# Tracing substitutions in a nanobody against holo-[acyl-carrier-protein] synthase

The target is holo-[acyl-carrier-protein] synthase from Eubacteriales.

Target sequence: MLIGIGTDILEIERMKKLVDNNKFMSTYYTVKEIEYINSKTNKSETACAIFCGKEAVSKAIGTGFSGFMPKDIEILHNLIGKPEVYLSEKAMQIAKKKGIETIHISLTHCKQYAAAFATAEGGI

Starting nanobody, numbered sequentially: QVQLVESGGGLVQAGGSLRLSCAASGFDSDYGRHYWYRQAPGKEREWVAAIFVALDRTEYADSVKGRFTISRDNAKNTVYLQMNSLKPEDTAVYYCYVGFDGDYWGQGTQVTVSA

Modelled complex:
């Protein structure tokens, strides 16, 4: 059963101002996410897409970031480059209270924008 | 230590306006995200609006879009919710919340909109 959906969109230019700011990055991204972003030629594009992903997931859960932090939603890329969502123990407990069993995510971008879409599923 | 103090709630007639304030101390609000939530009696707390100053970004729940405006004053430590065209359905306790390096909630301010 579809429990929730979330979307987010953000201008990549806004992220260009922040992607080299260590305090901003450590507030919003995990160590693994930062390593991944820093490995990319276009850091701002990658950071922006991951940020949109965290926002989309929080909206799909339906709480926003009430009770957990953006770092509690970790978005990593598997060997074929597919984004996957990993929740911290704290965020997972909140998702389970909503009946959520699985979260799916898709990230995309163009020259100016990054966007994300997330679904939260559970039950039947 | 982070502290959030809401003010500005009250009783207002439908169609009226109120401005809520959330004074924050104990953290650098430039990197935090400020939220307004509300909770009507017997209902779950619901998100209303958010401001993320670092990205110059605001967001609104569909139910308040076009009527409510979230902003931050030049002092950087106070976030406002300007509520216009108020409806009886907007009656609730309004809470500010900051997600930064922890979960920080204010004590809430009552808004009551009479028909």
């Amino acid at each position: 059963m579809l429990i929730g959906i979330g979307t987010d969109i953000l201008e990549i230019e806004r992220m260009k101002k922040l992607v080299d700011n260590n305090k901003f990055m450590s507030t919003y991204y995990t160590v693994k996410e930062i390593e991944y972003i820093n490995s990319k030629t276009n850091k701002s594009e990658t950071a922006c897409a991951i940020f949109c992903g965290k926002e989309a997931v929080s909206k799909a859960i339906g709480t926003g970031f009430s009770g957990f932090m953006p770092k509690d939603i970790e978005i990593l890329h598997n060997l074929i480059g597919k984004p996957e969502v990993y929740l911290s123990e704290k965020a997972m407990q909140i998702a389970k209270k909503k009946g959520i069993e699985t979260i799916h995510i898709s990230l995309t971008h163009c020259k100016q924008y990054a966007a994300a879409f997330a679904t939260a599923e559970g039950g039947i | 230590q982070v502290q959030l103090v809401e003010s500005g709630g009250g009783l207002v007639q439908a169609g009226g306006s109120l401005r809520l304030s959330c004074a924050a101390s104990g953290f650098d609000s430039d990197y935090g995200r400020h939220y307004w939530y509300r909770q009507a009696p017997g209902k779950e707390r619901e998100w209303v609006a958010a401001i993320f100053v670092a990205l110059d970004r605001t967001e609104y729940a569909d139910s308040v879009k076009g009527r409510f405006t979230i902003s931050r004053d030049n002092a950087k430590n106070t976030v406002y919710l300007q509520m216009n065209s108020l409806k009886p359905e907007d009656t609730a306790v309004y809470y500010c919340y900051v997600g930064f390096d922890g979960d920080y909630w204010g004590q809430g301010t009552q808004v009551t909109v009479s028909a």

Every structure here, and every gain, loss or tie in binding, is a computational estimate rather than a measurement.

## Step 1

There is reason to expect that Phe100Tyr makes binding neither stronger nor weaker. This CDR3 ring leaves target Thr27 to pack against and hydrogen-bond with Lys23, while binder Arg57 loses its hydrogen bond to the target's Ile9 backbone. The changes may cancel, and the starting nanobody remains the working design.

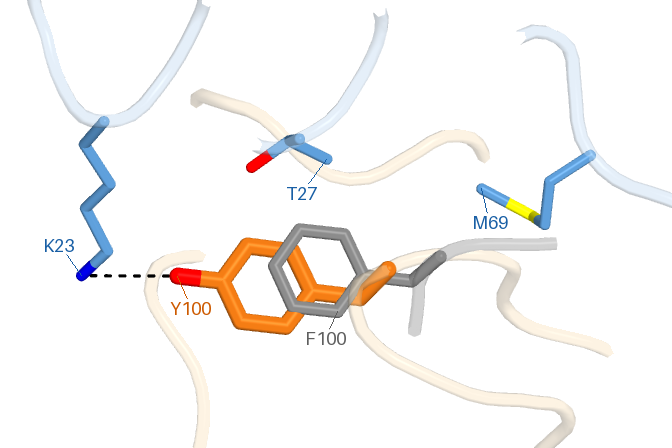
Phe100Tyr, with the old side chain gray, the new one orange, and target Lys23, Thr27 and Met69 blue. Each close-up shows one of several predicted models, with close polar atoms joined by dashes; the text counts only contacts that most of the models share.

## Step 2

Ala54Lys with Leu55Val, compared with the working design, produces far looser predicted binding. The original CDR2 pair touches hydrophobic target residues Leu10, Leu18, Phe24 and Phe51. The variant cannot be placed reliably and is dropped; a charged lysine, a shorter valine or both may suit this patch poorly.

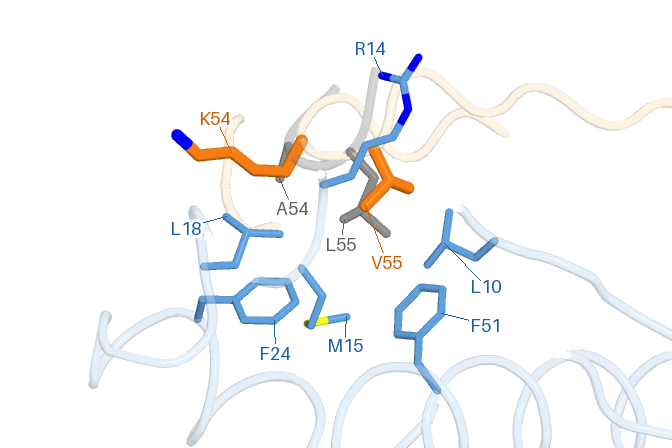
Ala54Lys and Leu55Val with target Leu10, Leu18, Phe24 and Phe51.

## Step 3

With Tyr97Trp, Phe100Leu, Asp101Glu and Asp103Glu in CDR3, predicted engagement remains steady. Trp97 trades tyrosine's contacts with target Phe65 and Ser66 for packing on Met69, while the other new residues make little contact. The original side chains seem replaceable, but the set is not adopted.

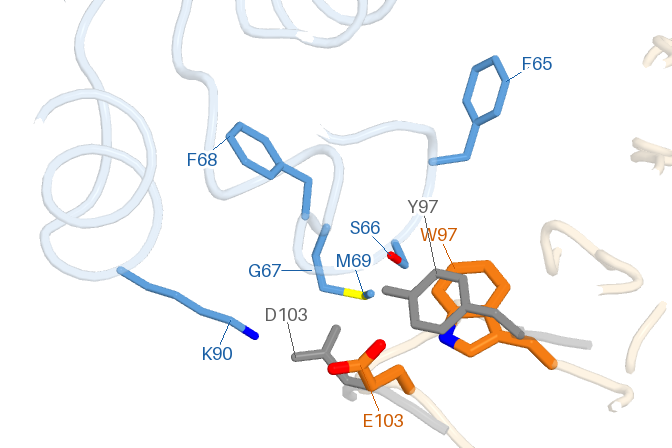
Tyr97Trp and Asp103Glu with target Phe65, Ser66, Gly67 and Met69.

## Step 4

Asp56Ser with Glu59Gly is expected to leave binding about the same. CDR2 gives up salt bridges to target Arg14 and Lys59, but also removes a negative charge near target Asp8 and Glu55. Lost attraction may balance relieved repulsion, and neither substitution is kept.

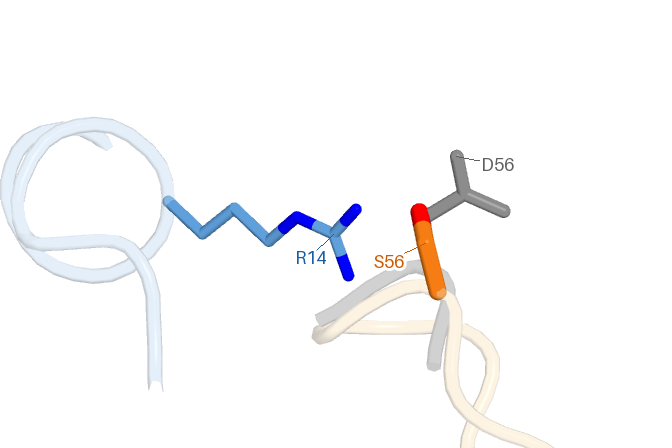
Asp56Ser with target Arg14.

## Step 5

Asp101Gly with Asp103Ser produces tighter predicted binding, and both enter the working design. In CDR3, Asp101 only grazes target Met69, whereas the Gly101 backbone hydrogen-bonds to Thr27. Position 103 releases target Gly67. Glycine's flexibility may let the loop settle, although contacts also shift in the other loops and neither substitution is tested alone.

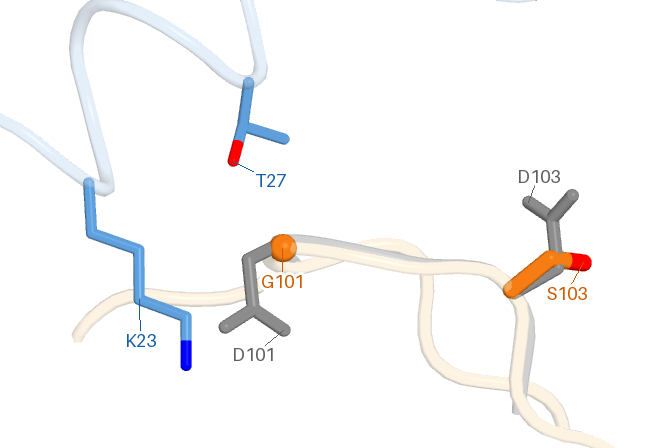
Asp101Gly and Asp103Ser with target Lys23 and Thr27, the old binder overlaid on the new pose.

## Step 6

With Tyr31Glu, Asp56Leu, Gly99Lys and Phe100Gly, predicted engagement fades sharply. The set removes the CDR1 ring on target Leu18, the salt bridge to Arg14, and the CDR3 ring on Lys23, Phe24 and Thr27. Losing both rings may be costly, but no dependable pose emerges to show why, and the variant is discarded.

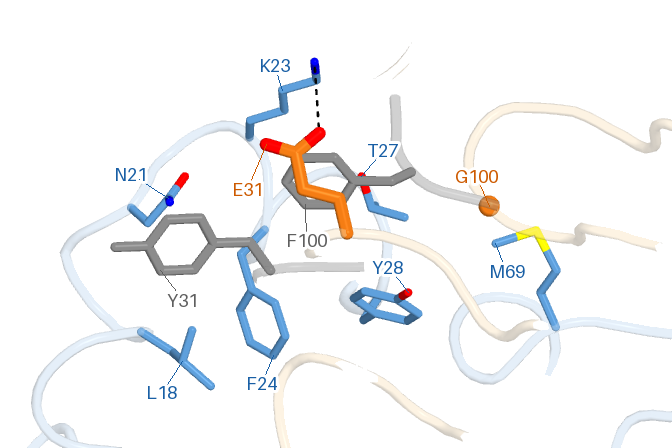
Tyr31Glu and Phe100Gly with target Leu18, Lys23, Phe24 and Thr27.

## Step 7

There is reason to expect that Tyr31Pro, Phe52Met, Asp56Gly and Phe100Tyr together make binding much weaker. All three loops change, including CDR2's Phe52, which rests on target Phe24, Tyr28 and Phe51. The variant's placement is too uncertain to single out a cause, and the working design stands.

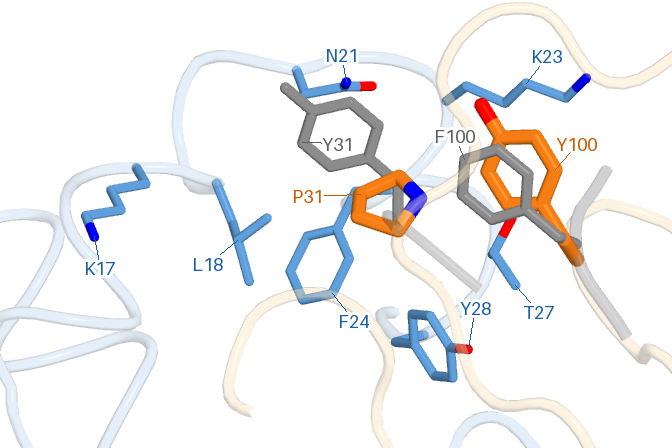
Tyr31Pro and Phe100Tyr with target Leu18, Lys23 and Phe24, the variant overlaid on the earlier pose.

## Step 8

Arg33Ile, Asp56Gly, Gly99Ala and Phe100Tyr together produce tighter predicted binding, and all are carried forward. In CDR1, Ile33 replaces a salt bridge to target Glu55 with packing on Thr27, Tyr28 and Pro70. Ala99 reaches target Met69, Tyr100 stays on target Lys23, and Gly56 gives up the salt bridge to target Arg14. New nonpolar contact may outweigh the lost charge pairs, though the credit belongs to the whole set.

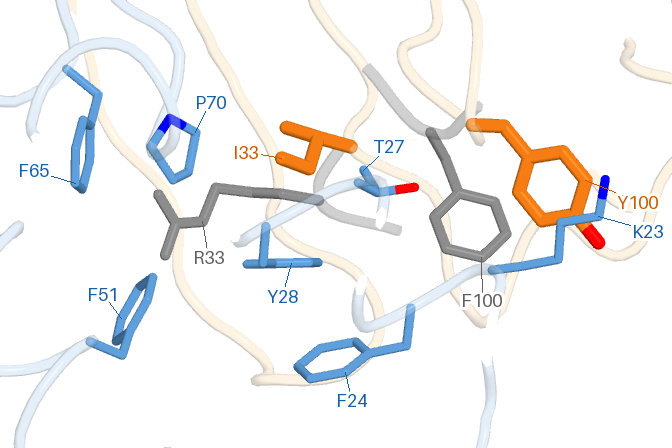
Arg33Ile and Phe100Tyr with target Lys23, Thr27, Tyr28 and Pro70.

## Step 9

The Phe52Met variant's predicted engagement intensifies, making it the working design. Methionine keeps the ring's contacts with target Tyr28, Phe51 and Phe65 and adds Pro70. Its flexible, nonpolar chain probably follows this aromatic surface better than a rigid ring. It also appears in step 7, so a discarded set can contain a substitution that is useful in another setting.

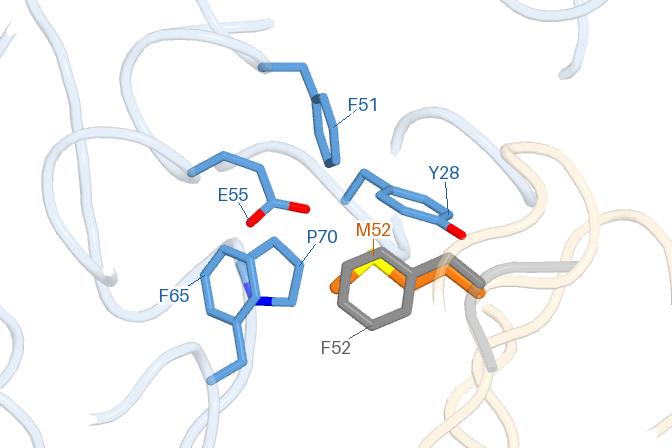
Phe52Met with target Tyr28, Phe51, Phe65 and Pro70.

## Step 10

Tyr31Glu with Gly101Gln is expected to make binding neither stronger nor weaker. Glu31 gives up packing on target Leu18 and Phe24 but hydrogen-bonds to Asn21 and makes a backbone hydrogen bond with Thr27. Gln101 loses glycine's bond to that same threonine. The polar gains may just cover the losses, and the pair is not kept.

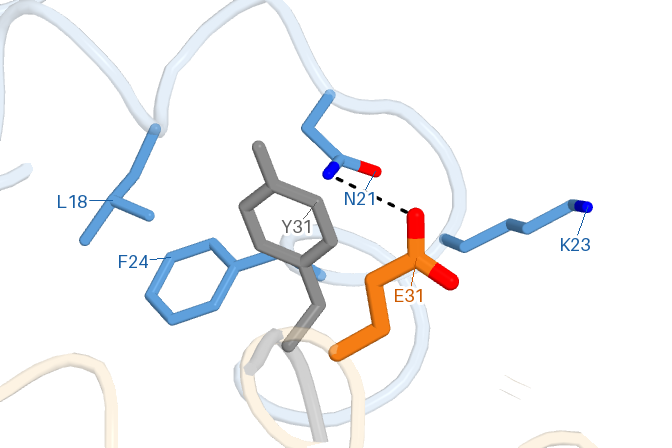
Tyr31Glu with target Leu18, Asn21, Lys23 and Phe24.

## Step 11

Leu55Tyr, compared with the working design, produces far looser predicted binding and is dropped. Tyrosine retains target Tyr28 and Phe51 and adds Leu10, but the backbone hydrogen bond to Arg14 disappears. Binder Ala54 also leaves target Leu18, and binder Glu59 loses its bond to the target's Phe65 backbone. The ring's bulk or its polar hydroxyl may unseat CDR2.

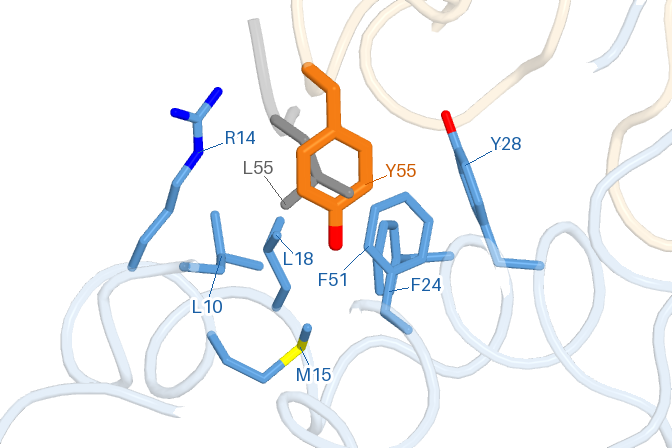
Leu55Tyr with target Leu10, Arg14, Tyr28 and Phe51.

## Step 12

With Tyr31Asn and Tyr100Arg, predicted engagement falls steeply, so neither is kept. The smaller Asn31 no longer reaches target Leu18, while Arg100 puts a positive charge beside target Lys23. Binder Gly101 also loses its bond to target Thr27. Repulsion and lost packing plausibly both contribute.

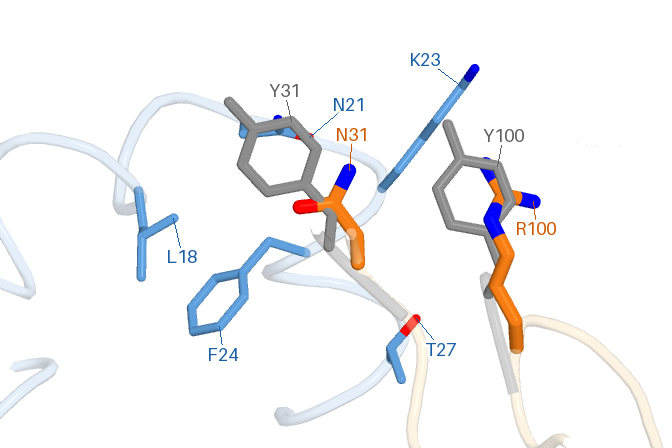
Tyr31Asn and Tyr100Arg with target Leu18, Lys23 and Phe24.

## Step 13

There is reason to expect that Tyr31His, Ala54Leu, Arg57Lys and Ala99Ser make binding much weaker. His31 only brushes the target, Leu54 keeps target Leu18 but loses Phe24, and Ser99 leaves target Met69. Lys57 retains the salt bridge to target Asp8, but not the one to Glu55 or the hydrogen bond to Ile9, perhaps because it lacks arginine's broad, branched tip. The losses cannot be weighed separately, and the set is discarded.

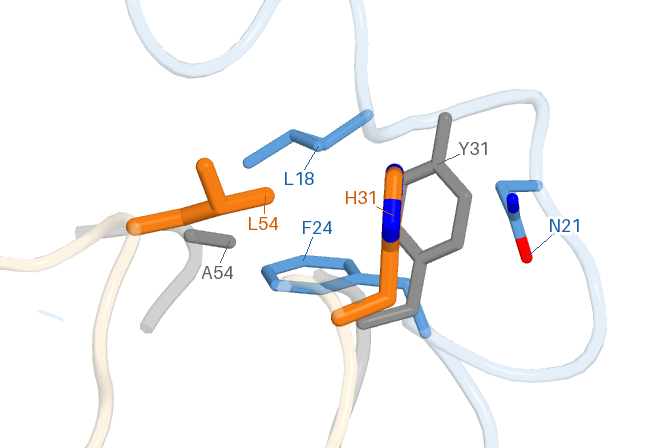
Tyr31His and Ala54Leu with target Leu18, Asn21 and Phe24.

## Step 14

Leu55Phe produces roughly equivalent predicted binding and is not adopted. Phenylalanine preserves the backbone hydrogen bond to target Arg14 and extends packing from Tyr28 and Phe51 to Leu10, Met15, Leu18 and Phe24. The contacts do not explain why this brings no gain. A ring evidently fits, however, which points to the hydroxyl as the likely problem in step 11.

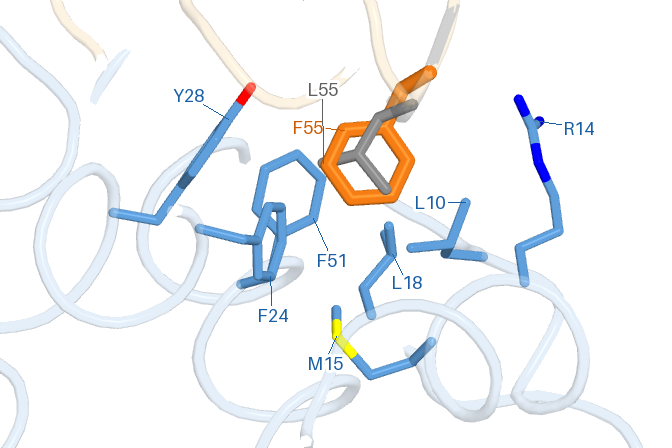
Leu55Phe with target Leu10, Met15, Leu18, Phe24 and Phe51.

## Step 15

The Tyr31Pro variant's predicted engagement fades, leaving the working design unchanged. Proline keeps target Phe24 but loses Leu18 and Asn21, and binder Glu59 loses its bond to the target's Phe65 backbone. In this setting, the compact residue may cover too little surface.

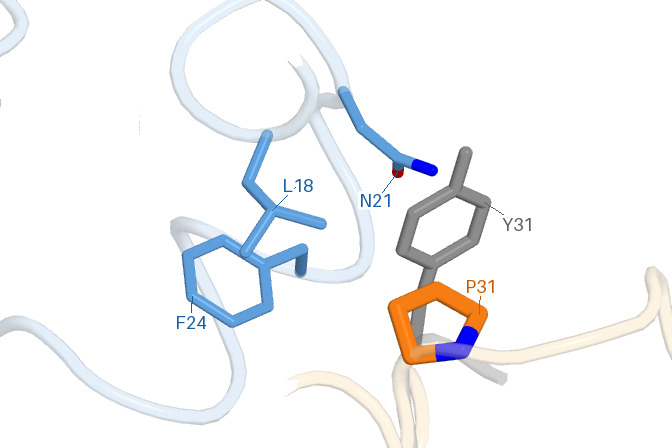
Tyr31Pro with target Leu18, Asn21 and Phe24.

## Step 16

Ile33Pro, Thr58Ile, Ala99Tyr and Tyr100Phe are expected to weaken binding greatly and are set aside. Pro33 holds target Tyr28 but loses Thr27 and Pro70. Tyr99 gains contacts, Phe100 stays on target Lys23, and position 58 makes no lasting contact either way. Binder Met52 loses target Tyr28, and Gly101 its bond to target Thr27, suggesting that the disturbance spreads.

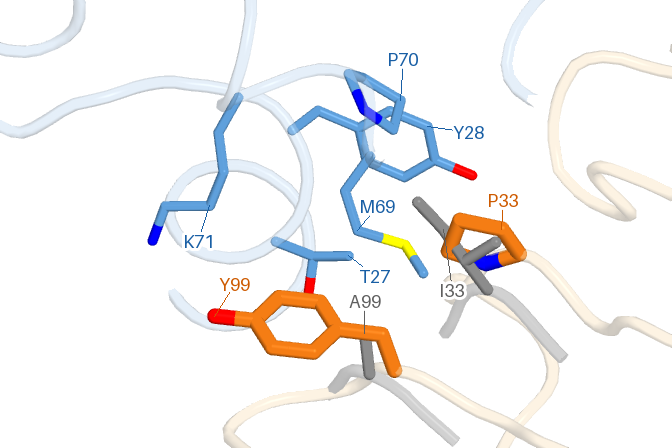
Ile33Pro and Ala99Tyr with target Thr27, Tyr28, Met69 and Pro70.

## Step 17

Ile33Arg, Gly56Phe, Glu59Val and Ala99Tyr produce far looser predicted binding and are not kept. Arg33 regains the salt bridge to target Glu55, Phe56 rests on target Arg14, and Tyr99 packs widely. However, Val59 abandons target Gly64 and Phe65, and binder Tyr31 and Ala54 leave target Phe24. Added bulk may displace more useful contacts.

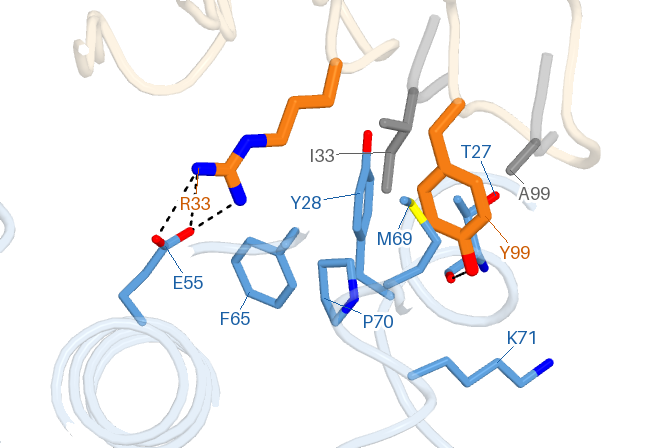
Ile33Arg and Ala99Tyr with target Tyr28, Glu55, Phe65 and Met69.

## Step 18

With Tyr31Pro and Leu55Phe, predicted engagement intensifies, and both join the working design. Phe55 again spreads across the hydrophobic patch, and Pro31 now touches target Leu18 as well as Phe24. Binder Tyr100 gains a hydrogen bond to target Asn21, while Ala54 releases target Phe24. Alone, the proline is unfavorable and the phenylalanine neutral, so the benefit appears cooperative, perhaps because they fit together around the same target residues.

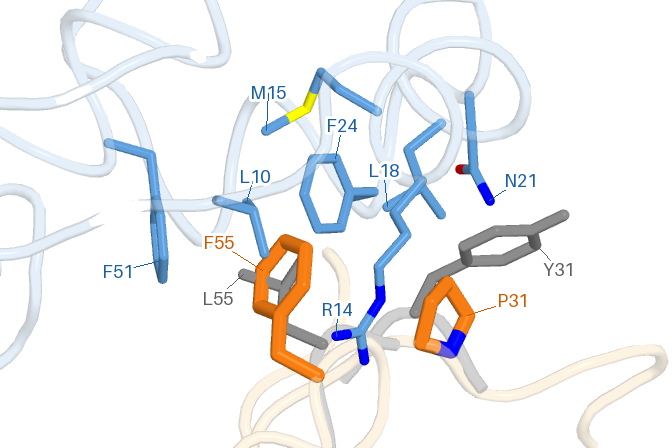
Tyr31Pro and Leu55Phe with target Leu10, Met15, Leu18 and Phe24.

## What the target wants

The step 18 design is the best overall, with a confidently modelled interface and far stronger predicted binding than the start. It carries Tyr31Pro, Arg33Ile, Phe52Met, Leu55Phe, Asp56Gly, Gly99Ala, Phe100Tyr, Asp101Gly and Asp103Ser.

Final sequence: QVQLVESGGGLVQAGGSLRLSCAASGFDSDPGIHYWYRQAPGKEREWVAAIMVAFGRTEYADSVKGRFTISRDNAKNTVYLQMNSLKPEDTAVYYCYVAYGGSYWGQGTQVTVSA

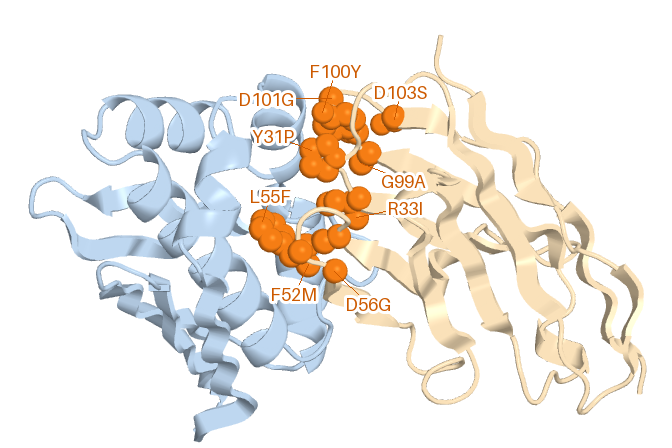
The final complex, with the target pale blue, the binder pale orange and side chains that differ from the start as orange spheres.

The predictions favor a nonpolar core: flexible Met52 against target Tyr28, Phe51 and Phe65, branched Ile33 against target Thr27, Tyr28 and Pro70, and Phe55 paired with Pro31 over target Leu18 and Phe24.

Around that core, on evidence mostly from grouped substitutions, they favor small residues at binder positions 54 and 99, an aromatic ring at 100 beside target Lys23, and glycine at 101 for backbone hydrogen bonds to target Lys23 and Thr27. Binder Arg57 supplies the positive charge for target Asp8 and Glu55.

They disfavor tyrosine at binder position 55 and proline at 31 without Phe55. More tentatively, they argue against bulk at 54 or 99 and a positive charge at 100.